# Minibinder variants against a bacterial secondary thiamine-phosphate synthase

The surface that the binder covered on this bacterial secondary thiamine-phosphate synthase enzyme was built mostly from helices and loops, and included an acidic patch and a loop tryptophan. The 84-residue minibinder met it with helices 1 and 2. All structures and binding effects here were predicted, not measured.

Target sequence: MAWHQHELPLPAMPRGFHLITDRVVRAIPELPSVKAGLLHVFILHTSASLSINENADPDVPVDLEASFNAIAPEQFPYQHTCEGPDDMPAHVKASLLGNSLTIPVRNGRLVLGTWQGIYLCEHRNRGGSRRLMLTLQGESA

Starting binder sequence: SRFEYALEMDIKLLAAFAEQNMRASGASSVAGVTKRAMERIEKFIGARFGPKILKQAKDYLKKNPGASADEFAARVEEFVRAAQ

Folding the sequences together gives this model.
């Protein structure tokens, strides 16, 4: 049983839902050596989140962004207002979507269905570089 | 390699996405899908592989109006590899 851990800084991305599957896979040089295991992905922020969602139709991330803006609009009597109008909605969205993913690994690959991709969900207009912690655990090949 | 893994995933997904749009359109080929379905396929290719690969993919469909989802995806893979 082996443990591998990497911190992955992402480039700054605009507010929205961004596929990052390739970046995550590229950040784990040990992935090909794992016969069976788990990858845990954890985002180190309170105003951005992670999600597994459809990875093909480019309308999906557009609709996700619009939908979450309707769910947690900037126009609401939030008490936390000192960080700008997009901040508290970002916290709400982050709590709804979550901050971690656990993805099975088999024969050196993430066990994702054909339509499943890993999204960075950037809820802030100028959120900057977001950091992930990647933890791979599994039986070596 | 990581390039090979990422490309394999993207091409498999392209084949599945093209097939889904064919079924939704009642089409027997990728070129035969509805205009909206074709726009979605083109957006996918442009986002994943860029405008050069998208142009090559569009040209291929014009020349091969009977291409299946699998044939189309395989040809796009060839375009991506050739661009390396």
């Amino acid at each position: 049983m082996a443990w591998h851990q990497h911190e992955l800084p992402l480039p700054a991305m605009p507010r929205g839902f961004h596929l990052i599957t390739d970046r995550v896979v590229r950040a784990i040089p040990e992935l090909p050596s794992v016969k069976a295991g788990l990858l845990h992905v954890f985002i180190l922020h309170t105003s951005a989140s992670l999600s597994i969602n459809e990875n093909a139709d480019p309308d999906v991330p557009v609709d996700l962004e619009a939908s979450f803006n309707a769910i947690a609009p900037e126009q609401f009597p939030y008490q936390h207002t000192c960080e700008g109008p997009d901040d508290m909605p970002a916290h709400v969205k982050a709590s709804l979507l979550g901050n971690s993913l656990t993805i099975p690994v088999r024969n050196g690959r993430l066990v994702l269905g054909t339509w499943q991709g890993i999204y960075l969900c950037e809820h802030r207009n100028r959120g900057g570089s977001r950091r992930l912690m990647l933890t791979l655990q599994g039986e070596s090949a | 390699s990581r390039f090979e893994y990422a490309l394999e995933m993207d091409i498999k997904l392209l084949a599945a996405f093209a097939e889904q749009n064919m079924r939704a359109s009642g089409a027997s080929s990728v070129a035969g899908v509805t205009k909206r379905a074709m726009e979605r396929i083109e957006k996918f290719i442009g986002a994943r592989f860029g405008p050069k690969i998208l142009k090559q993919a569009k040209d291929y469909l014009k020349k091969n109006p009977g291409a299946s989802a699998d044939e189309f995806a395989a040809r796009v893979e060839e375009f991506v590899r050739a661009a390396q």

Each design was made from the running best, initially the starting binder, and compared with it.

## 1. p.Leu13Ser

With p.Leu13Ser, the design ranked far worse. Leu13, in binder helix 1, had rested against target Asn55, Ala56, Thr114 and Trp115. The serine variant could not be placed reliably, perhaps because a small polar side chain left that space unfilled.

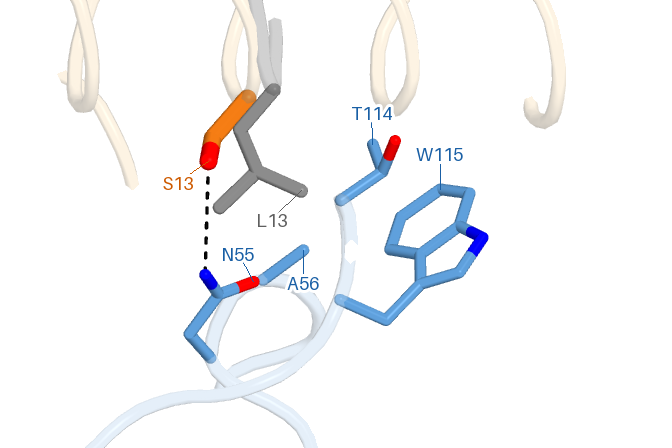
Binder p.Leu13Ser, with the old side chain gray, the new one orange, and target Asn55, Ala56, Thr114 and Trp115 blue. Each close-up shows one of several predicted models, with close polar atoms joined by dashes; some don't hold up in repeat predictions, and the text doesn't count them.

## 2. p.Met9Ile

The helix 1 mutation p.Met9Ile left the ranking about level and was not kept. Methionine had only grazed target Thr21, so there was probably little to lose when isoleucine found no lasting contact.

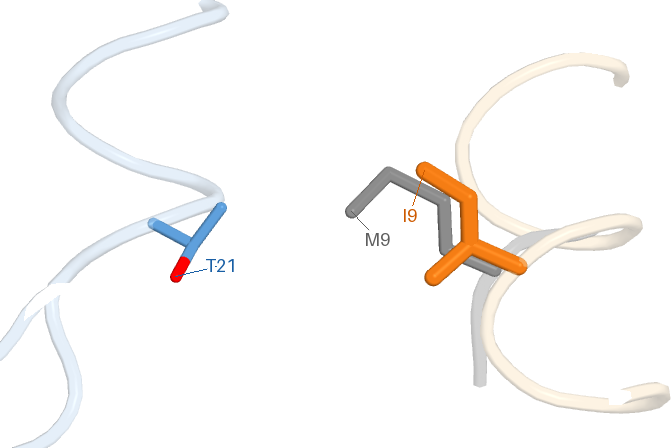
Binder p.Met9Ile with target Thr21.

## 3. p.Leu13Gln + p.Ala16Tyr + p.Arg40Lys

Combining p.Leu13Gln + p.Ala16Tyr + p.Arg40Lys made binding less likely, by the model. Binder Leu13 and Ala16 had both touched target Trp115, while Arg40, in helix 2, formed salt bridges with target Asp57 and Asp59. No dependable arrangement emerged, and no single mutation could be blamed.

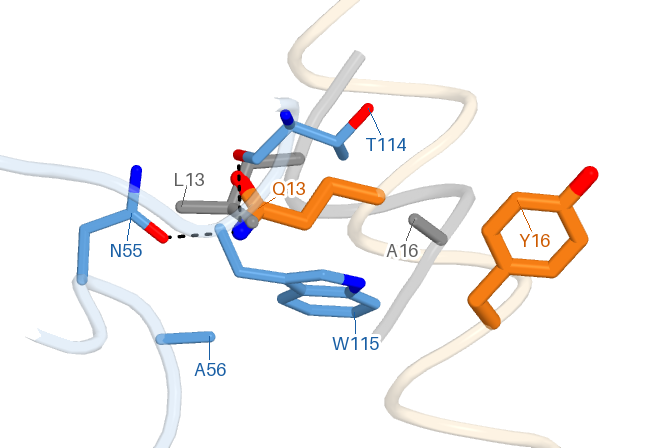
Binder p.Leu13Gln + p.Ala16Tyr with target Asn55, Ala56, Thr114 and Trp115.

## 4. p.Leu13His

The p.Leu13His design ranked far worse. Its placement on the target was uncertain, but a flat, polar ring plausibly suited the space between target Ala56 and Trp115 less well than leucine's branched hydrocarbon.

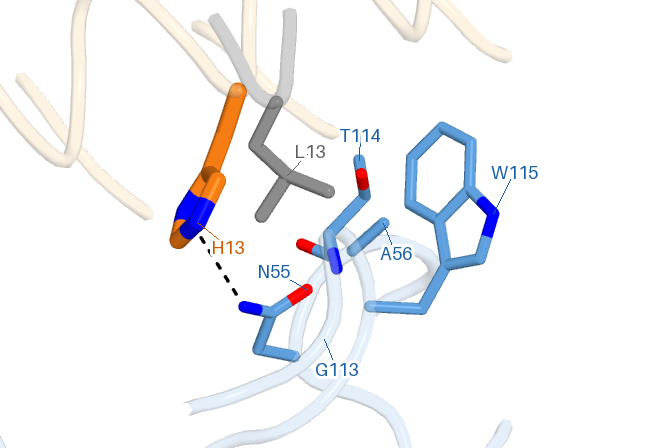
Binder p.Leu13His with target Asn55, Ala56 and Gly113 to Trp115.

## 5. p.Arg40Lys

Alone, p.Arg40Lys ranked better and became the running best. Lysine preserved the salt bridges to target Asp57 and Asp59 and added packing against Asp57 and Pro58, although binder Tyr5 lost touch with target Val25. The slimmer, flexible cation may have fitted this acidic patch more closely.

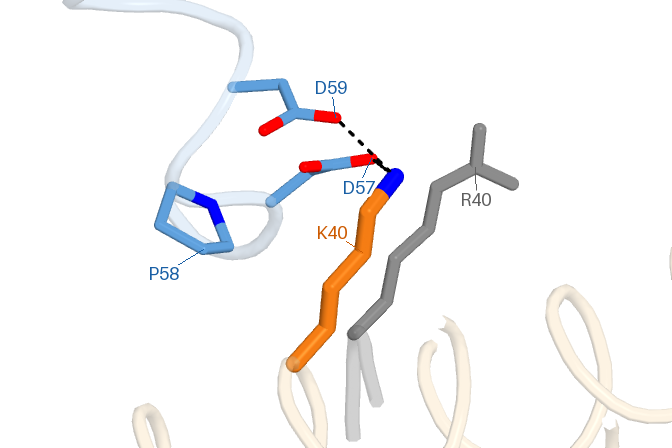
Binder p.Arg40Lys with target Asp57, Pro58 and Asp59.

## 6. p.Gln20Trp + p.Lys40Tyr + p.Phe44Met

The model judged p.Gln20Trp + p.Lys40Tyr + p.Phe44Met less likely to bind. Binder Tyr40 hydrogen-bonded to target Asp59 but, being neutral, lost the salt bridges. Trp20 and Met44 only brushed target Trp115 and Ala56, respectively, where their predecessors had packed. Any of these losses could have contributed.

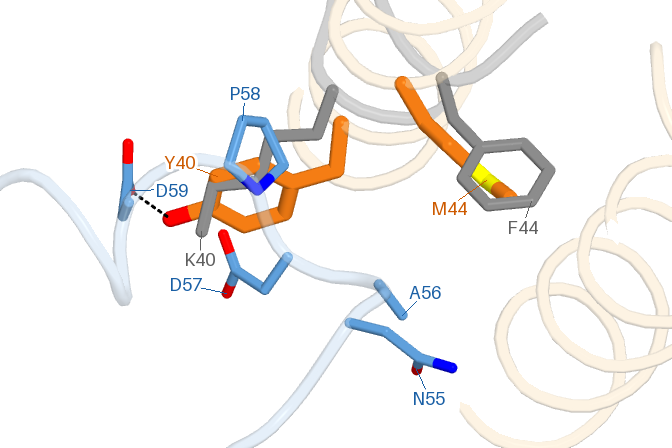
Binder p.Lys40Tyr + p.Phe44Met with target Asn55 to Asp59.

## 7. p.Tyr5Leu

A worse ranking followed p.Tyr5Leu in helix 1. Leucine still leaned on target Arg109, but tyrosine's hydrogen bond to the backbone of target Leu110 was gone. Leucine has no hydroxyl to offer, which probably explained the drop.

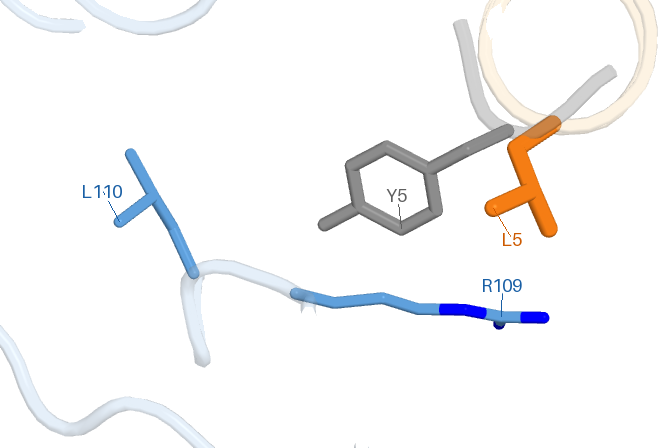
Binder p.Tyr5Leu with target Arg109 and Leu110.

## 8. p.Met9Trp

The p.Met9Trp design ranked about the same and was set aside. Tryptophan lay against target Leu112 and Thr114, whereas methionine in the running best had merely skimmed Leu112. The extra contact brought no evident benefit.

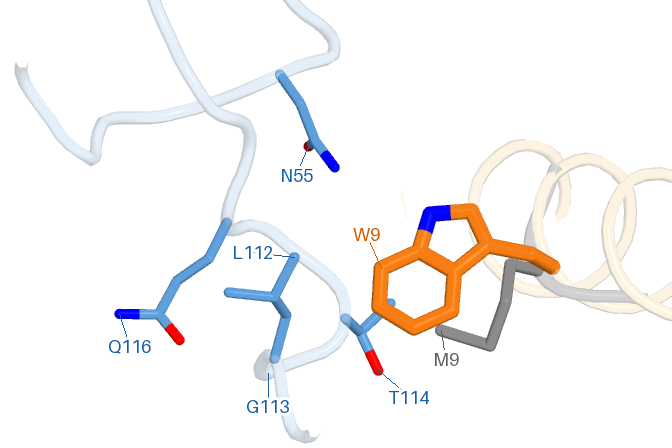
Binder p.Met9Trp with target Asn55, Leu112, Gly113, Thr114 and Gln116.

## 9. p.Arg2Ala

By the model, p.Arg2Ala was more likely to bind, and it was carried forward. Near the start of helix 1, arginine had pressed on target Val25 and Arg26. Alanine scarcely reached Arg26, and binder Tyr5 regained target Val25. Removing a positive charge beside a target arginine may have relieved repulsion.

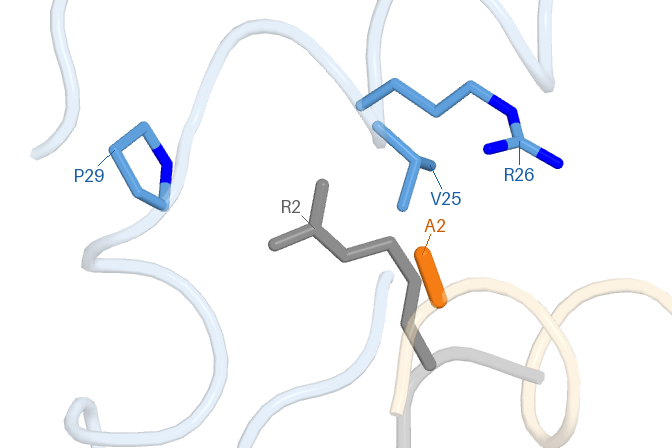
Binder p.Arg2Ala with target Val25, Arg26 and Pro29.

## 10. p.Gln20Arg

The helix 1 mutation p.Gln20Arg ranked better and joined the running best. Like glutamine, arginine lay against target Trp115, but it also formed a salt bridge with target Glu54. Its length and charge apparently let it serve both neighbours.

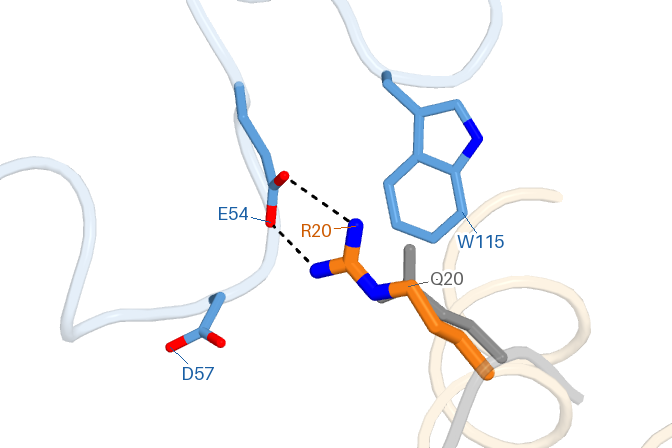
Binder p.Gln20Arg with target Glu54, Asp57 and Trp115.

## 11. p.Leu13Tyr

Binding became far less likely, by the model, with p.Leu13Tyr. Tyrosine kept leucine's contact with target Asn55 but lost Ala56, Thr114 and Trp115. The ring was probably too bulky to settle between these loops.

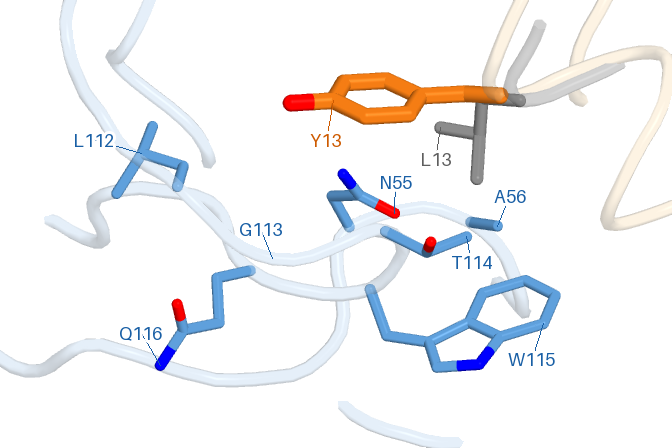
Binder p.Leu13Tyr with target Asn55, Ala56 and Leu112 to Gln116.

## 12. p.Ala6Leu + p.Thr34Ser + p.Lys35Ala

Together, p.Ala6Leu + p.Thr34Ser + p.Lys35Ala ranked better, and all were kept. In helix 1, Ala6 had hardly reached target Asp22, whereas leucine covered Asp22, Val25 and Arg26. Binder positions 34, in a loop, and 35, in helix 2, had no persistent target contact before or after. The new packing was a plausible cause, though no design isolated it.

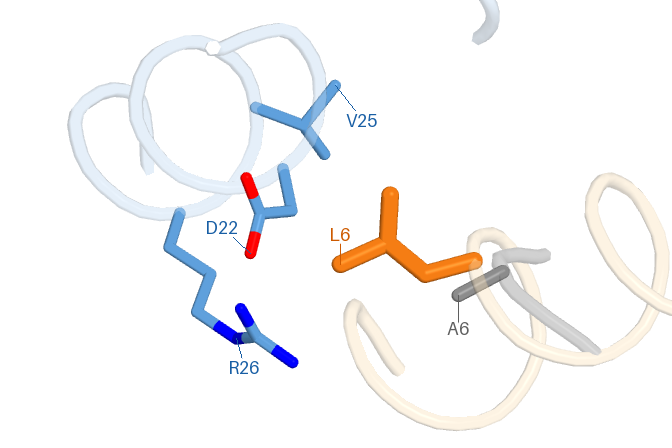
Binder p.Ala6Leu with target Asp22, Val25 and Arg26.

## 13. p.Leu13Trp

With p.Leu13Trp, the ranking was far worse. Tryptophan touched target Thr21 and Asn55 and hydrogen-bonded to the Thr114 backbone, but gave up leucine's packing on Ala56, Thr114 and Trp115. As with tyrosine, size seemed to be the obstacle.

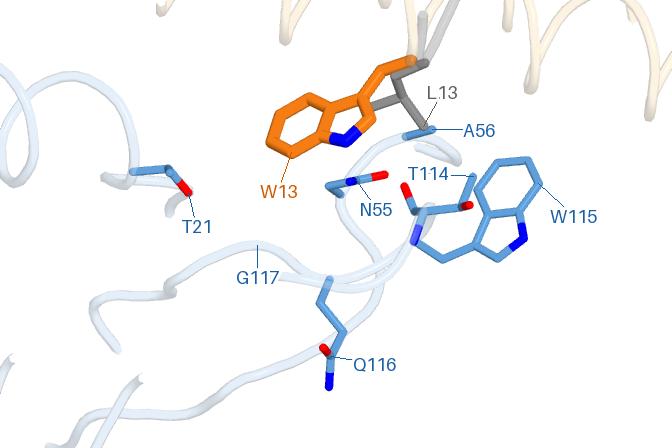
Binder p.Leu13Trp with target Thr21, Asn55, Ala56 and Thr114 to Gly117.

## 14. p.Leu6Ser + p.Phe17Ile + p.Lys40Gln

The model rated p.Leu6Ser + p.Phe17Ile + p.Lys40Gln far less likely to bind. Binder Ser6 traded leucine's packing for a hydrogen bond to target Asp22, and Ile17, in helix 1, held target Ala56 and Trp115 but lost Asp57. Neutral Gln40 formed no salt bridges, and binder Arg36 also lost its bridge to target Asp59. These effects could not be separated.

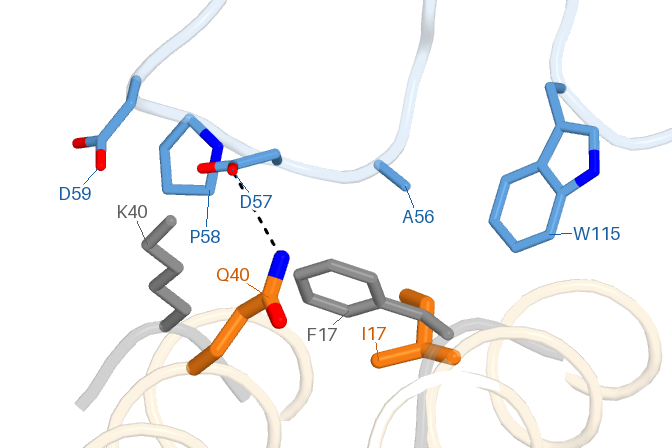
Binder p.Phe17Ile + p.Lys40Gln with target Ala56 to Asp59 and Trp115.

## 15. p.Glu8His + p.Arg36Lys + p.Phe44Ile

The design carrying p.Glu8His + p.Arg36Lys + p.Phe44Ile ranked worse. Salt bridges from binder position 8 to target Arg109, and from position 36 to target Asp59, dwindled to glancing contacts. Ile44, in helix 2, still met target Ala56. The lost charge pairs were the likelier cause, with histidine lacking the negative charge and lysine perhaps the reach.

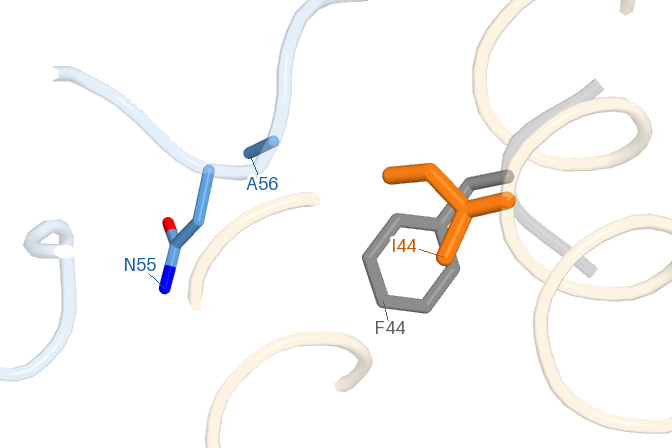
Binder p.Phe44Ile with target Asn55 and Ala56.

## 16. p.Tyr5Gln + p.Leu6Tyr + p.Ala16Leu

In helix 1, p.Tyr5Gln + p.Leu6Tyr + p.Ala16Leu gave a far worse ranking. Binder Gln5 lost target Val25 and the Leu110 hydrogen bond, Tyr6 retained only target Val25, and Leu16 stayed on target Trp115. The bridge from binder Glu8 to target Arg109 also vanished, suggesting that this end of the helix sat less well.

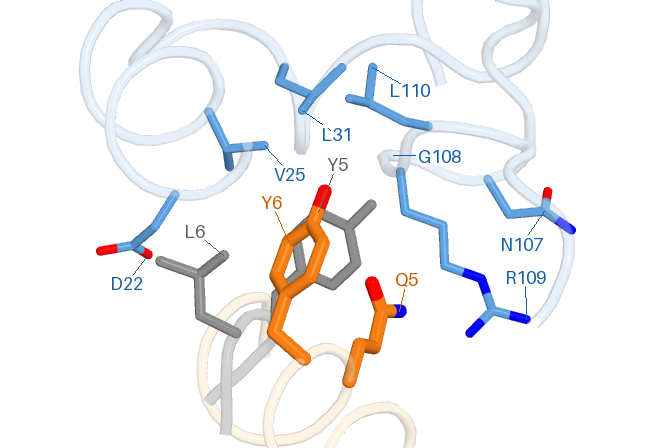
Binder p.Tyr5Gln + p.Leu6Tyr with target residues including Asp22, Val25, Arg109 and Leu110.

## 17. p.Leu13Val

The ranking hardly moved with p.Leu13Val, so leucine stayed. Valine held target Asn55 and Ala56 but not Thr114 or Trp115, while binder Lys12 picked up target Thr114. A smaller side chain seemed tolerable here if it remained branched and nonpolar.

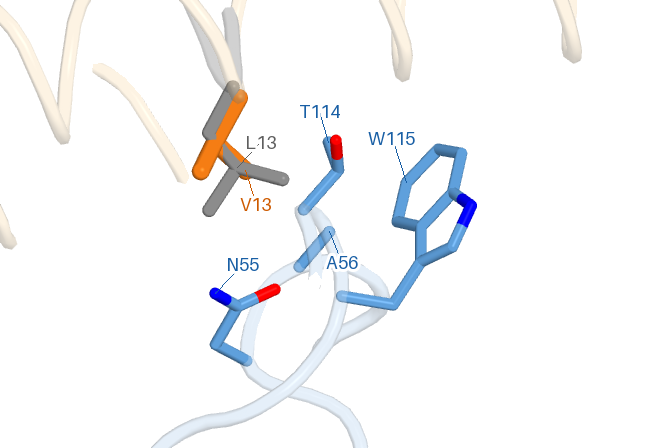
Binder p.Leu13Val with target Asn55, Ala56, Thr114 and Trp115.

## 18. p.Leu13His

On the updated running best, p.Leu13His again ranked far worse. Histidine hydrogen-bonded to target Asn55 and the Thr114 backbone, but packed only against Asn55. Polar bonds apparently could not replace leucine's nonpolar fit.

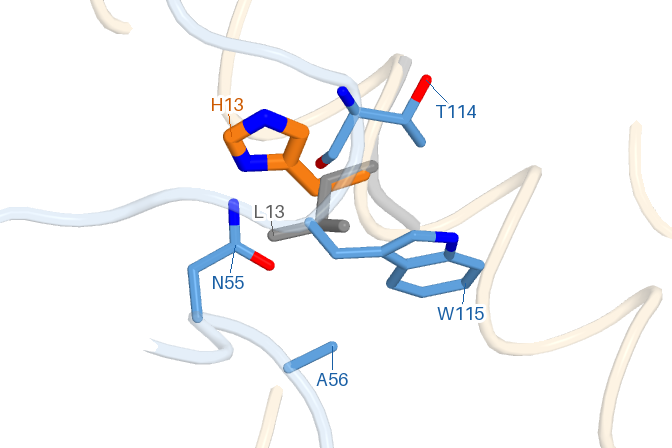
Binder p.Leu13His with target Asn55, Ala56, Thr114 and Trp115.

## What the target wants from a binder

The best design overall was design 12, which ranked far better than the start and carried p.Arg2Ala + p.Ala6Leu + p.Gln20Arg + p.Thr34Ser + p.Lys35Ala + p.Arg40Lys. Its interface was predicted with confidence.

Final binder sequence: SAFEYLLEMDIKLLAAFAERNMRASGASSVAGVSARAMEKIEKFIGARFGPKILKQAKDYLKKNPGASADEFAARVEEFVRAAQ

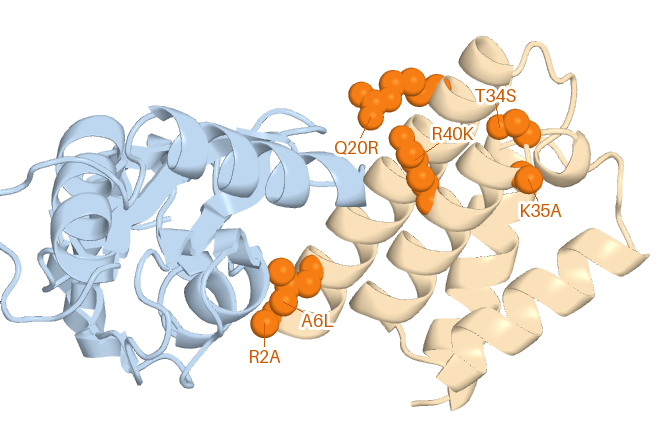
The final complex, with the target pale blue, the binder pale orange and side chains that differ from the start as orange spheres.

The predictions favored a compact aliphatic residue, leucine or valine, at binder position 13, between the target loops bearing Ala56 and Trp115. Nearby, binder Ala16, Phe17 and Arg20 covered target Trp115, with the arginine also pairing with target Glu54.

Earlier in helix 1, they favored alanine over arginine at position 2, and tyrosine at 5 for its backbone hydrogen bond. Leu6 on the target helix and Glu8 opposite target Arg109 also appeared useful, though both were changed only in combinations. Position 9 tolerated other hydrophobic residues.

In helix 2, the preferred pattern was positive charge facing target Asp57 and Asp59, from Lys40 and probably Arg36, with Phe44 against target Ala56. The predictions argued against combinations that broke these salt bridges and, most clearly, against serine, histidine or a large aromatic residue at position 13.